# Editing a minibinder against phage tail protein E

The target is phage tail protein E.

Target sequence: MTSKATTTAHVSDAIELDSPVKRGEQTIDSLTLRKPTAGELRGVNLSDVLQLQTDALIKLIPRLSAPSLTEHEVRNMDPADLVQCGGEIAGFLLTKRAKGEAA

Starting binder: SEIDRRNEALLEAMDRFWDVAEDTGDIEEAERSQPALRGPVGEIFVRAARSPEMKREWRARVAERRRAAQ

This is the structural model for those sequences.
Amino acid sequence: MTSKATTTAHVSDAIELDSPVKRGEQTIDSLTLRKPTAGELRGVNLSDVLQLQTDALIKLIPRLSAPSLTEHEVRNMDPADLVQCGGEIAGFLLTKRAKGEAA
Amino acid sequence: SEIDRRNEALLEAMDRFWDVAEDTGDIEEAERSQPALRGPVGEIFVRAARSPEMKREWRARVAERRRAAQ
């Protein structure tokens, strides 16, 4: 049974990268980010994520992006793209968690 | 770990912020009620909570919760 309508799985709109990520023969020119679970925040300082600190985003974006980026790729992202990604993640974290859906 | 414990405390403070906002209809009271949201992180959170888009969302949640409680 598909239950997408009854879940709180949140995925951003496609983020068009100002500077596409090159991966050998591939070019990634857009990505989506999903709302982190509590498990995905382990070892990453949430206050740093909300403040868009680069070190936190480098660790967290690989866990959330589709297509999945590596830390190396995130570290080398255009700063404008990085900030946009961080903003989407922060936005997910600023909404109230639904009762009974917290991980 | 220390990071994980601090993350959980922050997430709880954010949840309590919204609970107070729903109960009172007052974002400033919600902010005052949660000392863990004071400082740079809290300012980011409260600024986002006051945006027109976010206000529409939480007000809709307040109305829904109040109907369910009747």

Every structure and binding effect described here is a computational prediction, not a measurement.

## 1. N7L and D15Y

The binder edits N7L and D15Y give a poorer predicted binder than the start. In helix 1, N7 hydrogen bonds to the target backbone at L41, V44 and L46, while D15 forms a salt bridge with target R97. The variant cannot be placed reliably, so its contacts are unknown, but leucine's side chain cannot hydrogen bond and tyrosine lacks aspartate's charge. Either loss could matter, and both edits are dropped.

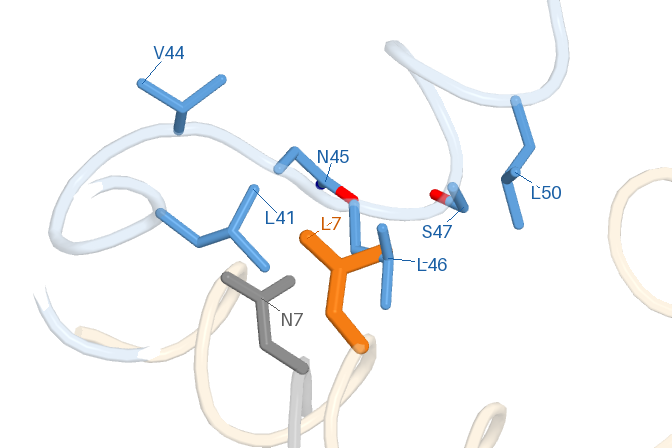
N7L laid onto the earlier pose, with the old side chain gray, the new one orange, and target residues including L41, V44 and L46 blue. Each close-up shows one of several predicted models, with close polar atoms joined by dashes; some don't hold up in repeat predictions, and the text doesn't count them.

## 2. I3L and E43R

I3L and E43R are predicted to be tolerated, with little change in rank. Binder I3 lies against the target loop at G43, V44 and N45, and the similarly sized leucine keeps G43 and N45. Binder position 43, in helix 3, has no lasting target contact with either charge. The start remains the best design so far.

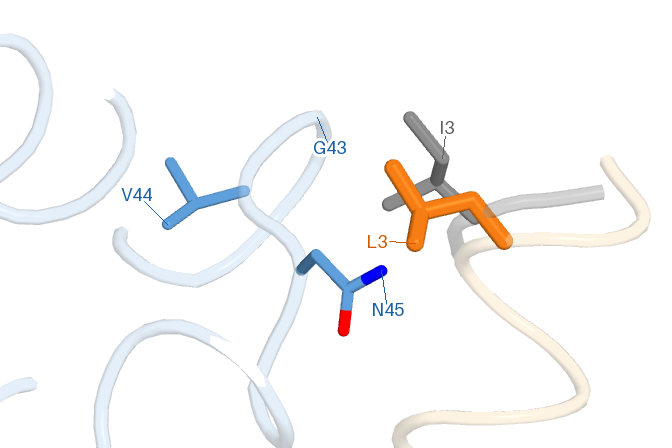
I3L beside target G43, V44 and N45.

## 3. I3L, E28A and S33A

Combining I3L with E28A and S33A leaves the ranking about where it was. Binder E28 and S33, in helix 2, have no steady target partners to lose. This variant's placement is uncertain, though, so contacts cannot explain the result. None of the edits is kept.

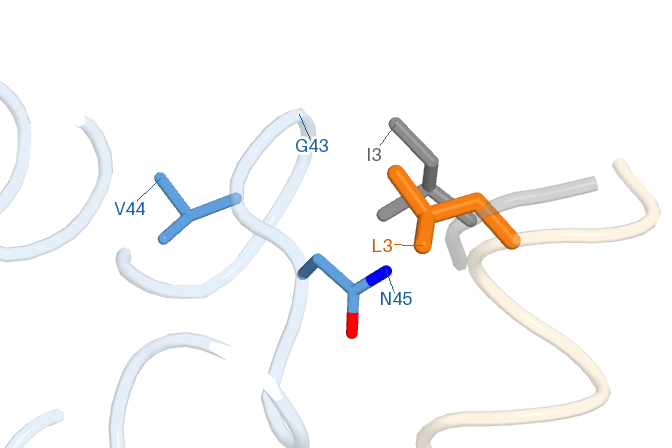
I3L with target residues G43 through N45.

## 4. E43R and F45M

With E43R and F45M, the modelled interaction gets much stronger. Binder R43 still has no consistent partner, and M45, also in helix 3, touches target L94 as phenylalanine did. Nearby, binder P40 gains contact with target Q51 and binder I44 with L94, while I3 loses target N45.

A flexible methionine may let helix 3 settle closer than a rigid ring allows. The neutral result with E43R in design 2 points toward F45M, but neither edit is tested alone. Both are carried forward.

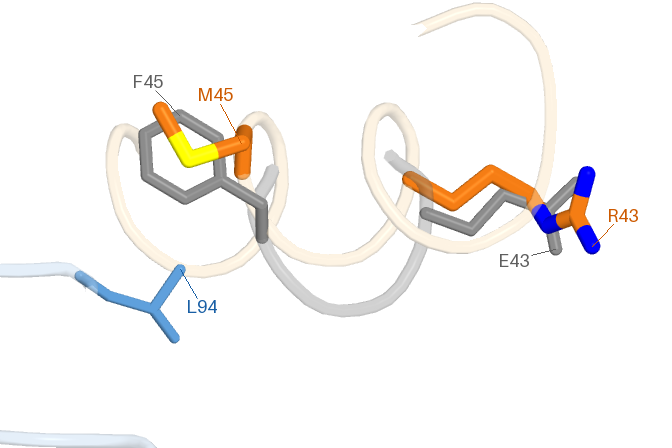
F45M and E43R, shown with target L94.

## 5. A21L, R59Q and A63E

Adding A21L, R59Q and A63E is predicted to be advantageous. Position 21 is in the binder's helix 1 and the others are in helix 4. None steadily touches the target before or after, so the contacts offer no explanation, although an effect on the binder's own fold is possible. With all three added, this becomes the best design so far.

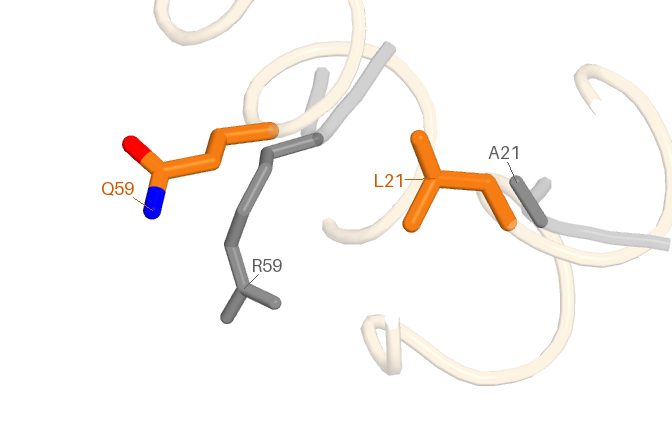
A21L and R59Q, with no target residue near enough to draw.

## 6. I3Q, E12R and M54Q

The design with I3Q, E12R and M54Q ranks far lower than the best design so far. Binder Q3 trades target G43 and V44 for N45, and R12 loses a faint contact with target R97. In helix 4, M54 covered target L94 and T95, whereas Q54 only grazes T95. Reduced hydrophobic contact is a plausible cause, and the edits are discarded.

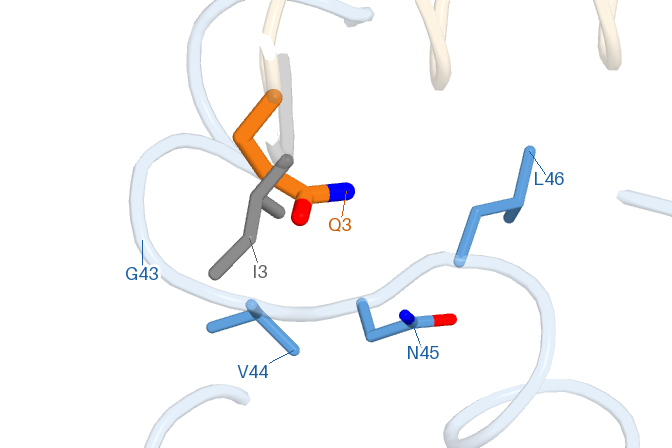
I3Q next to target G43, V44, N45 and L46.

## 7. E22L and V41L

E22L and V41L are predicted to be very damaging together. Leucine at binder position 22 gives up the salt bridge to target K96. In helix 3, V41 fitted against target S47 and L50, but the longer leucine retains only L50. Lost charge pairing, a poorer fit or both could be responsible. Neither edit stays.

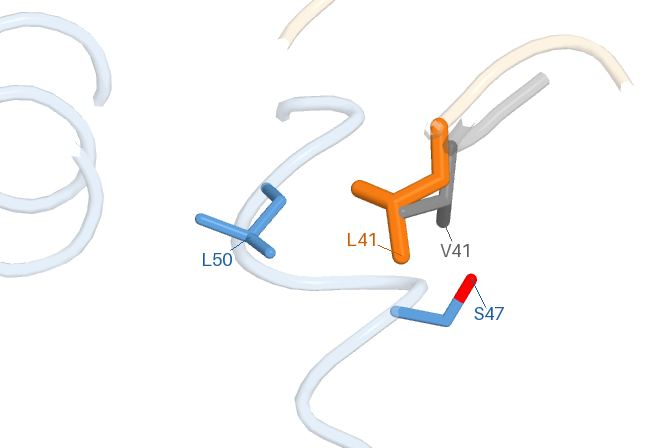
V41L alongside target S47 and L50.

## 8. M14L and I44L

M14L with I44L makes a poorer predicted binder. Binder M14, in helix 1, rested against target L50 and L94, while leucine only brushes these and L93. Binder L44 keeps target L50 and Q51 but loses L94. Although W18 gains target T95, the pair is dropped. Both edits preserve hydrophobicity, which suggests that shape matters on this patch too.

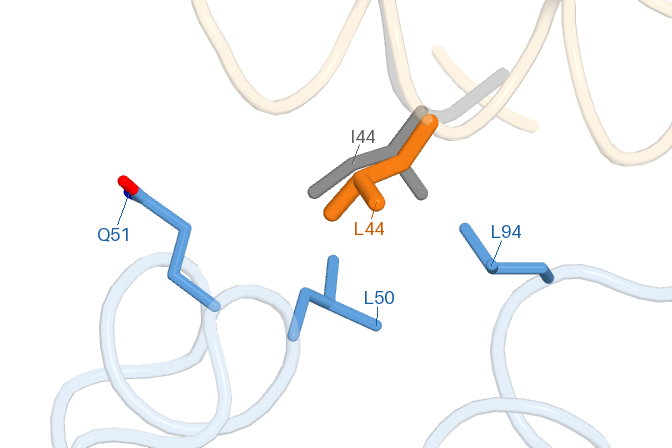
I44L with target L50, Q51 and L94.

## 9. Q34F and R38F

After Q34F and R38F, the modelled interaction is essentially unchanged. These binder loop positions make no regular target contact with either the old or the new side chains, so the aromatic rings presumably have nothing to bury against on the target. The best design so far stands.

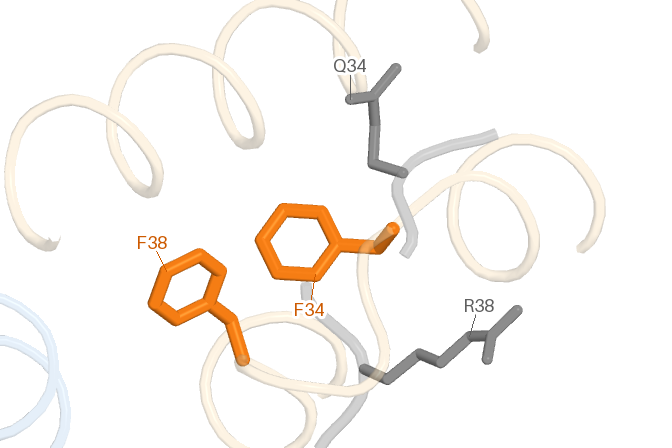
Q34F and R38F, with no target residue close enough to show.

## 10. L11Q, M14V and P40L

L11Q, M14V and P40L make the modelled interaction much weaker. Binder Q11 still meets target L46 and R97, even adding a hydrogen bond to R97. L40 keeps target Q51, which binder V41 now also reaches. However, both the shorter V14 and binder I44 lose target L50. Uncovering that leucine may outweigh the gains, and the edits are set aside.

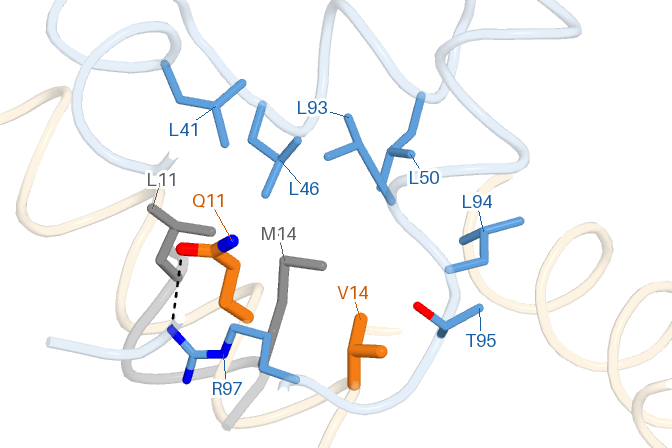
L11Q and M14V among target residues including L46, L50, L94 and R97.

## 11. N7W and A48I

N7W plus A48I yields a far poorer predicted binder. No dependable pose emerges, so only the old contacts offer clues. Bulky tryptophan is unlikely to reproduce binder N7's hydrogen bonds to the target backbone, and isoleucine may crowd the spot where A48, in helix 3, skimmed target L94. Both edits are rejected.

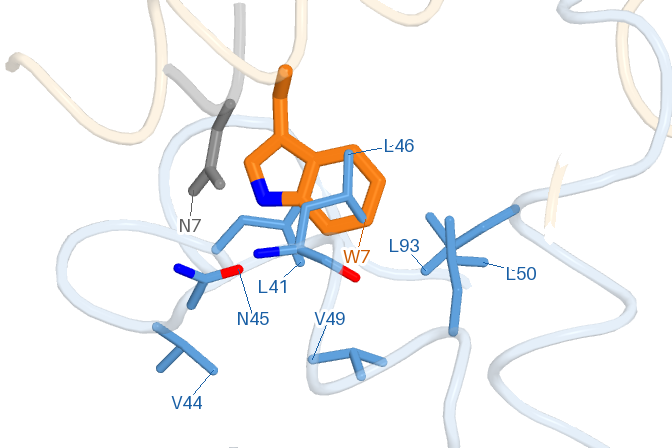
N7W laid onto the earlier pose, near target residues including L41, V44 and L46.

## 12. I3V, L11Y and E12W

The combination of I3V, L11Y and E12W ranks lower. Binder V3 exchanges target V44 for N45. Y11 loses target R97 and scarcely reaches L46, while W12 has no steady partner. Further along helix 1, D15 switches from R97 to target K96, and D19 and E22 lose their bridges to K96. The larger rings may disturb this charged network indirectly. Nothing is carried forward.

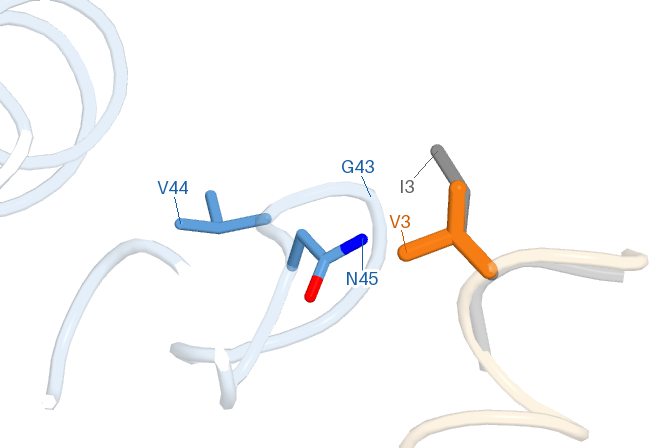
I3V beside target G43, V44 and N45.

## 13. I3S, D4G and L10I

Together, I3S, D4G and L10I are predicted to be highly damaging. Binder S3 retains only a glancing contact with target G43. G4 loses aspartate's contact with target R42 and its hydrogen bond to the G43 backbone, and I10 keeps target L46 but not S47. The smaller residues probably loosen this end of helix 1, and glycine also tends to destabilize helices. The edits are dropped.

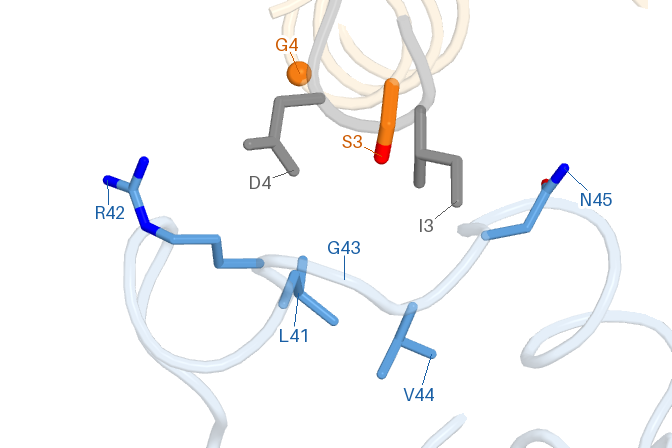
I3S and D4G with target residues L41 through N45.

## 14. I3L, A9L and R38F

I3L, A9L and R38F produce a design that ranks about level with the best design so far. Binder L3 keeps target G43 and V44 and adds N45, while L9 and F38, like their predecessors, find no stable target contact. Leucine again looks acceptable at position 3, but none of the edits is adopted.

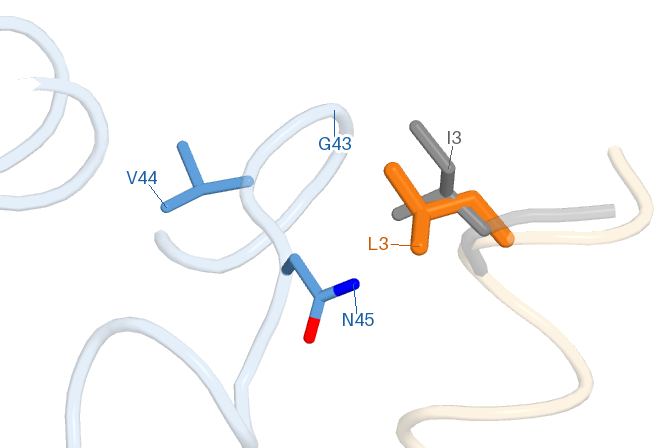
I3L near target G43, V44 and N45.

## 15. I3Q, M45F and A48F

With I3Q, M45F and A48F, the design ranks much lower. Binder Q3 adds a hydrogen bond to the backbone of target N45. F45 and F48 press against target L94, which M45 and A48 only brush in the best design so far, and F48 also reaches T95. Yet binder I44 loses target L50. The rings may prop helix 3 out of position, which would fit design 4, but no edit is isolated and none is kept.

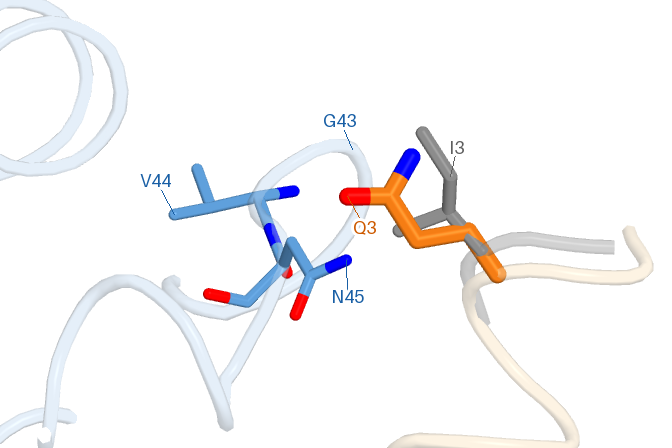
I3Q alongside target G43, V44 and N45.

## 16. M14E and E22F

The modelled interaction gets far weaker with M14E and E22F. Binder E14 loses target L50 and only grazes L93 and L94, while F22 meets target A98 instead of pairing with K96. The whole binder shifts, with W18 and D19 leaving K96 for target R97. A charge beside leucines and a missing salt bridge are both likely costs. The pair is discarded.

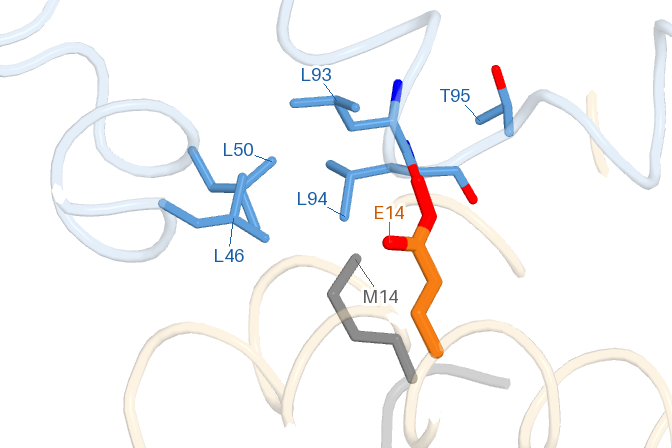
M14E among target L46, L50, L93, L94 and T95.

## 17. L10Y, D15Q and V41Y

L10Y, D15Q and V41Y give a much poorer predicted binder. Binder L10 lay against target L46 and S47, V41 against target S47 and L50, and D15 paired with target R97. The new contacts are unknown because the variant has no trustworthy placement. The tyrosines may be too large, and glutamine cannot form a salt bridge. These edits are also left behind.

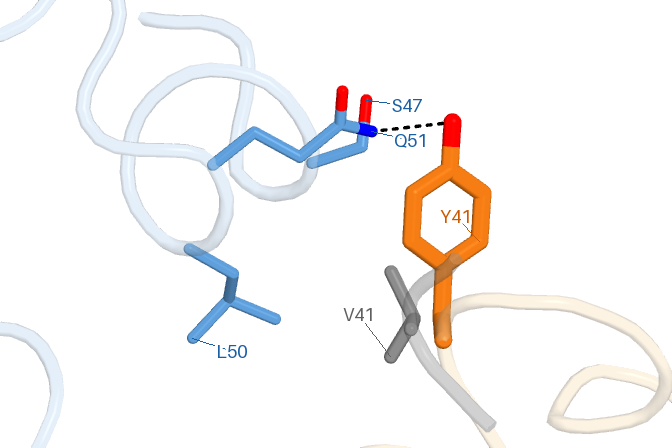
V41Y with target S47, L50 and Q51.

## 18. W18Y and I44Q

W18Y and I44Q are predicted to be damaging. Like tryptophan, binder Y18 hydrogen bonds to the backbone of target L94 and leans on K96. Binder Q44 still touches target L50 and L94 and adds hydrogen bonds to Q51 and the L50 backbone, but D19 loses its bridge to K96. The new bonds may not repay the cost of burying a polar group among leucines. Neither edit is retained.

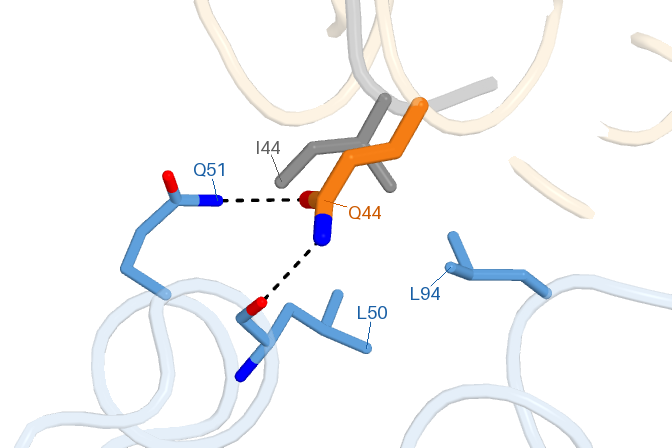
I44Q beside target L50, Q51 and L94.

## The final design

Design 5 is the best overall, carrying A21L, E43R, F45M, R59Q and A63E. It is a far better predicted binder than the start, and its interface is modelled with confidence.

Final sequence: SEIDRRNEALLEAMDRFWDVLEDTGDIEEAERSQPALRGPVGRIMVRAARSPEMKREWQARVEERRRAAQ

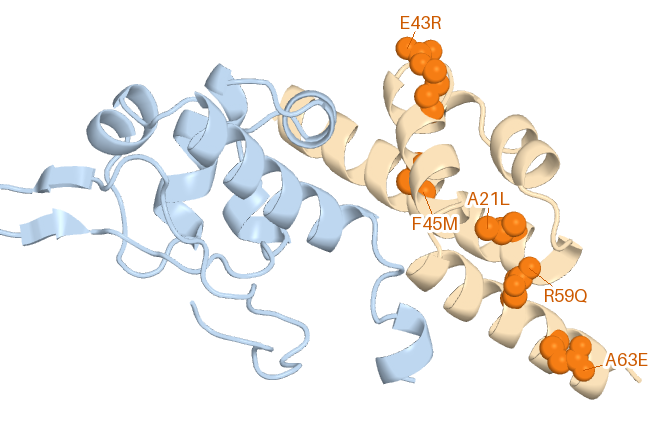
The final complex, with the target pale blue, the binder pale orange, and side chains that differ from the start as orange spheres.

## What this target wants from a binder

Because the edits came in groups, preferences at single positions are inferences.

Along the target's L41 to L46 stretch, the predictions favor compact polar side chains that hydrogen bond to backbone, as binder D4 and N7 do. Around them sit hydrophobic residues: isoleucine or leucine at position 3, and leucines at 10 and 11.

Over target L50 and L94, they favor hydrophobic side chains of well-matched shape: binder M14, V41, I44 and M54, with P40 against target Q51 and methionine rather than phenylalanine at binder position 45. At target K96 and R97, they favor the binder's acidic D15, D19 and E22, with W18 lying against K96 and bonding to the L94 backbone.

The predictions argue against replacing binder N7, removing those acids, putting polar groups on the leucine patch, or adding large rings at binder positions 10, 11, 41 and 48. Extra hydrogen bonds do not ensure a higher rank, and every design seen to give up contact with target L50 ranks lower.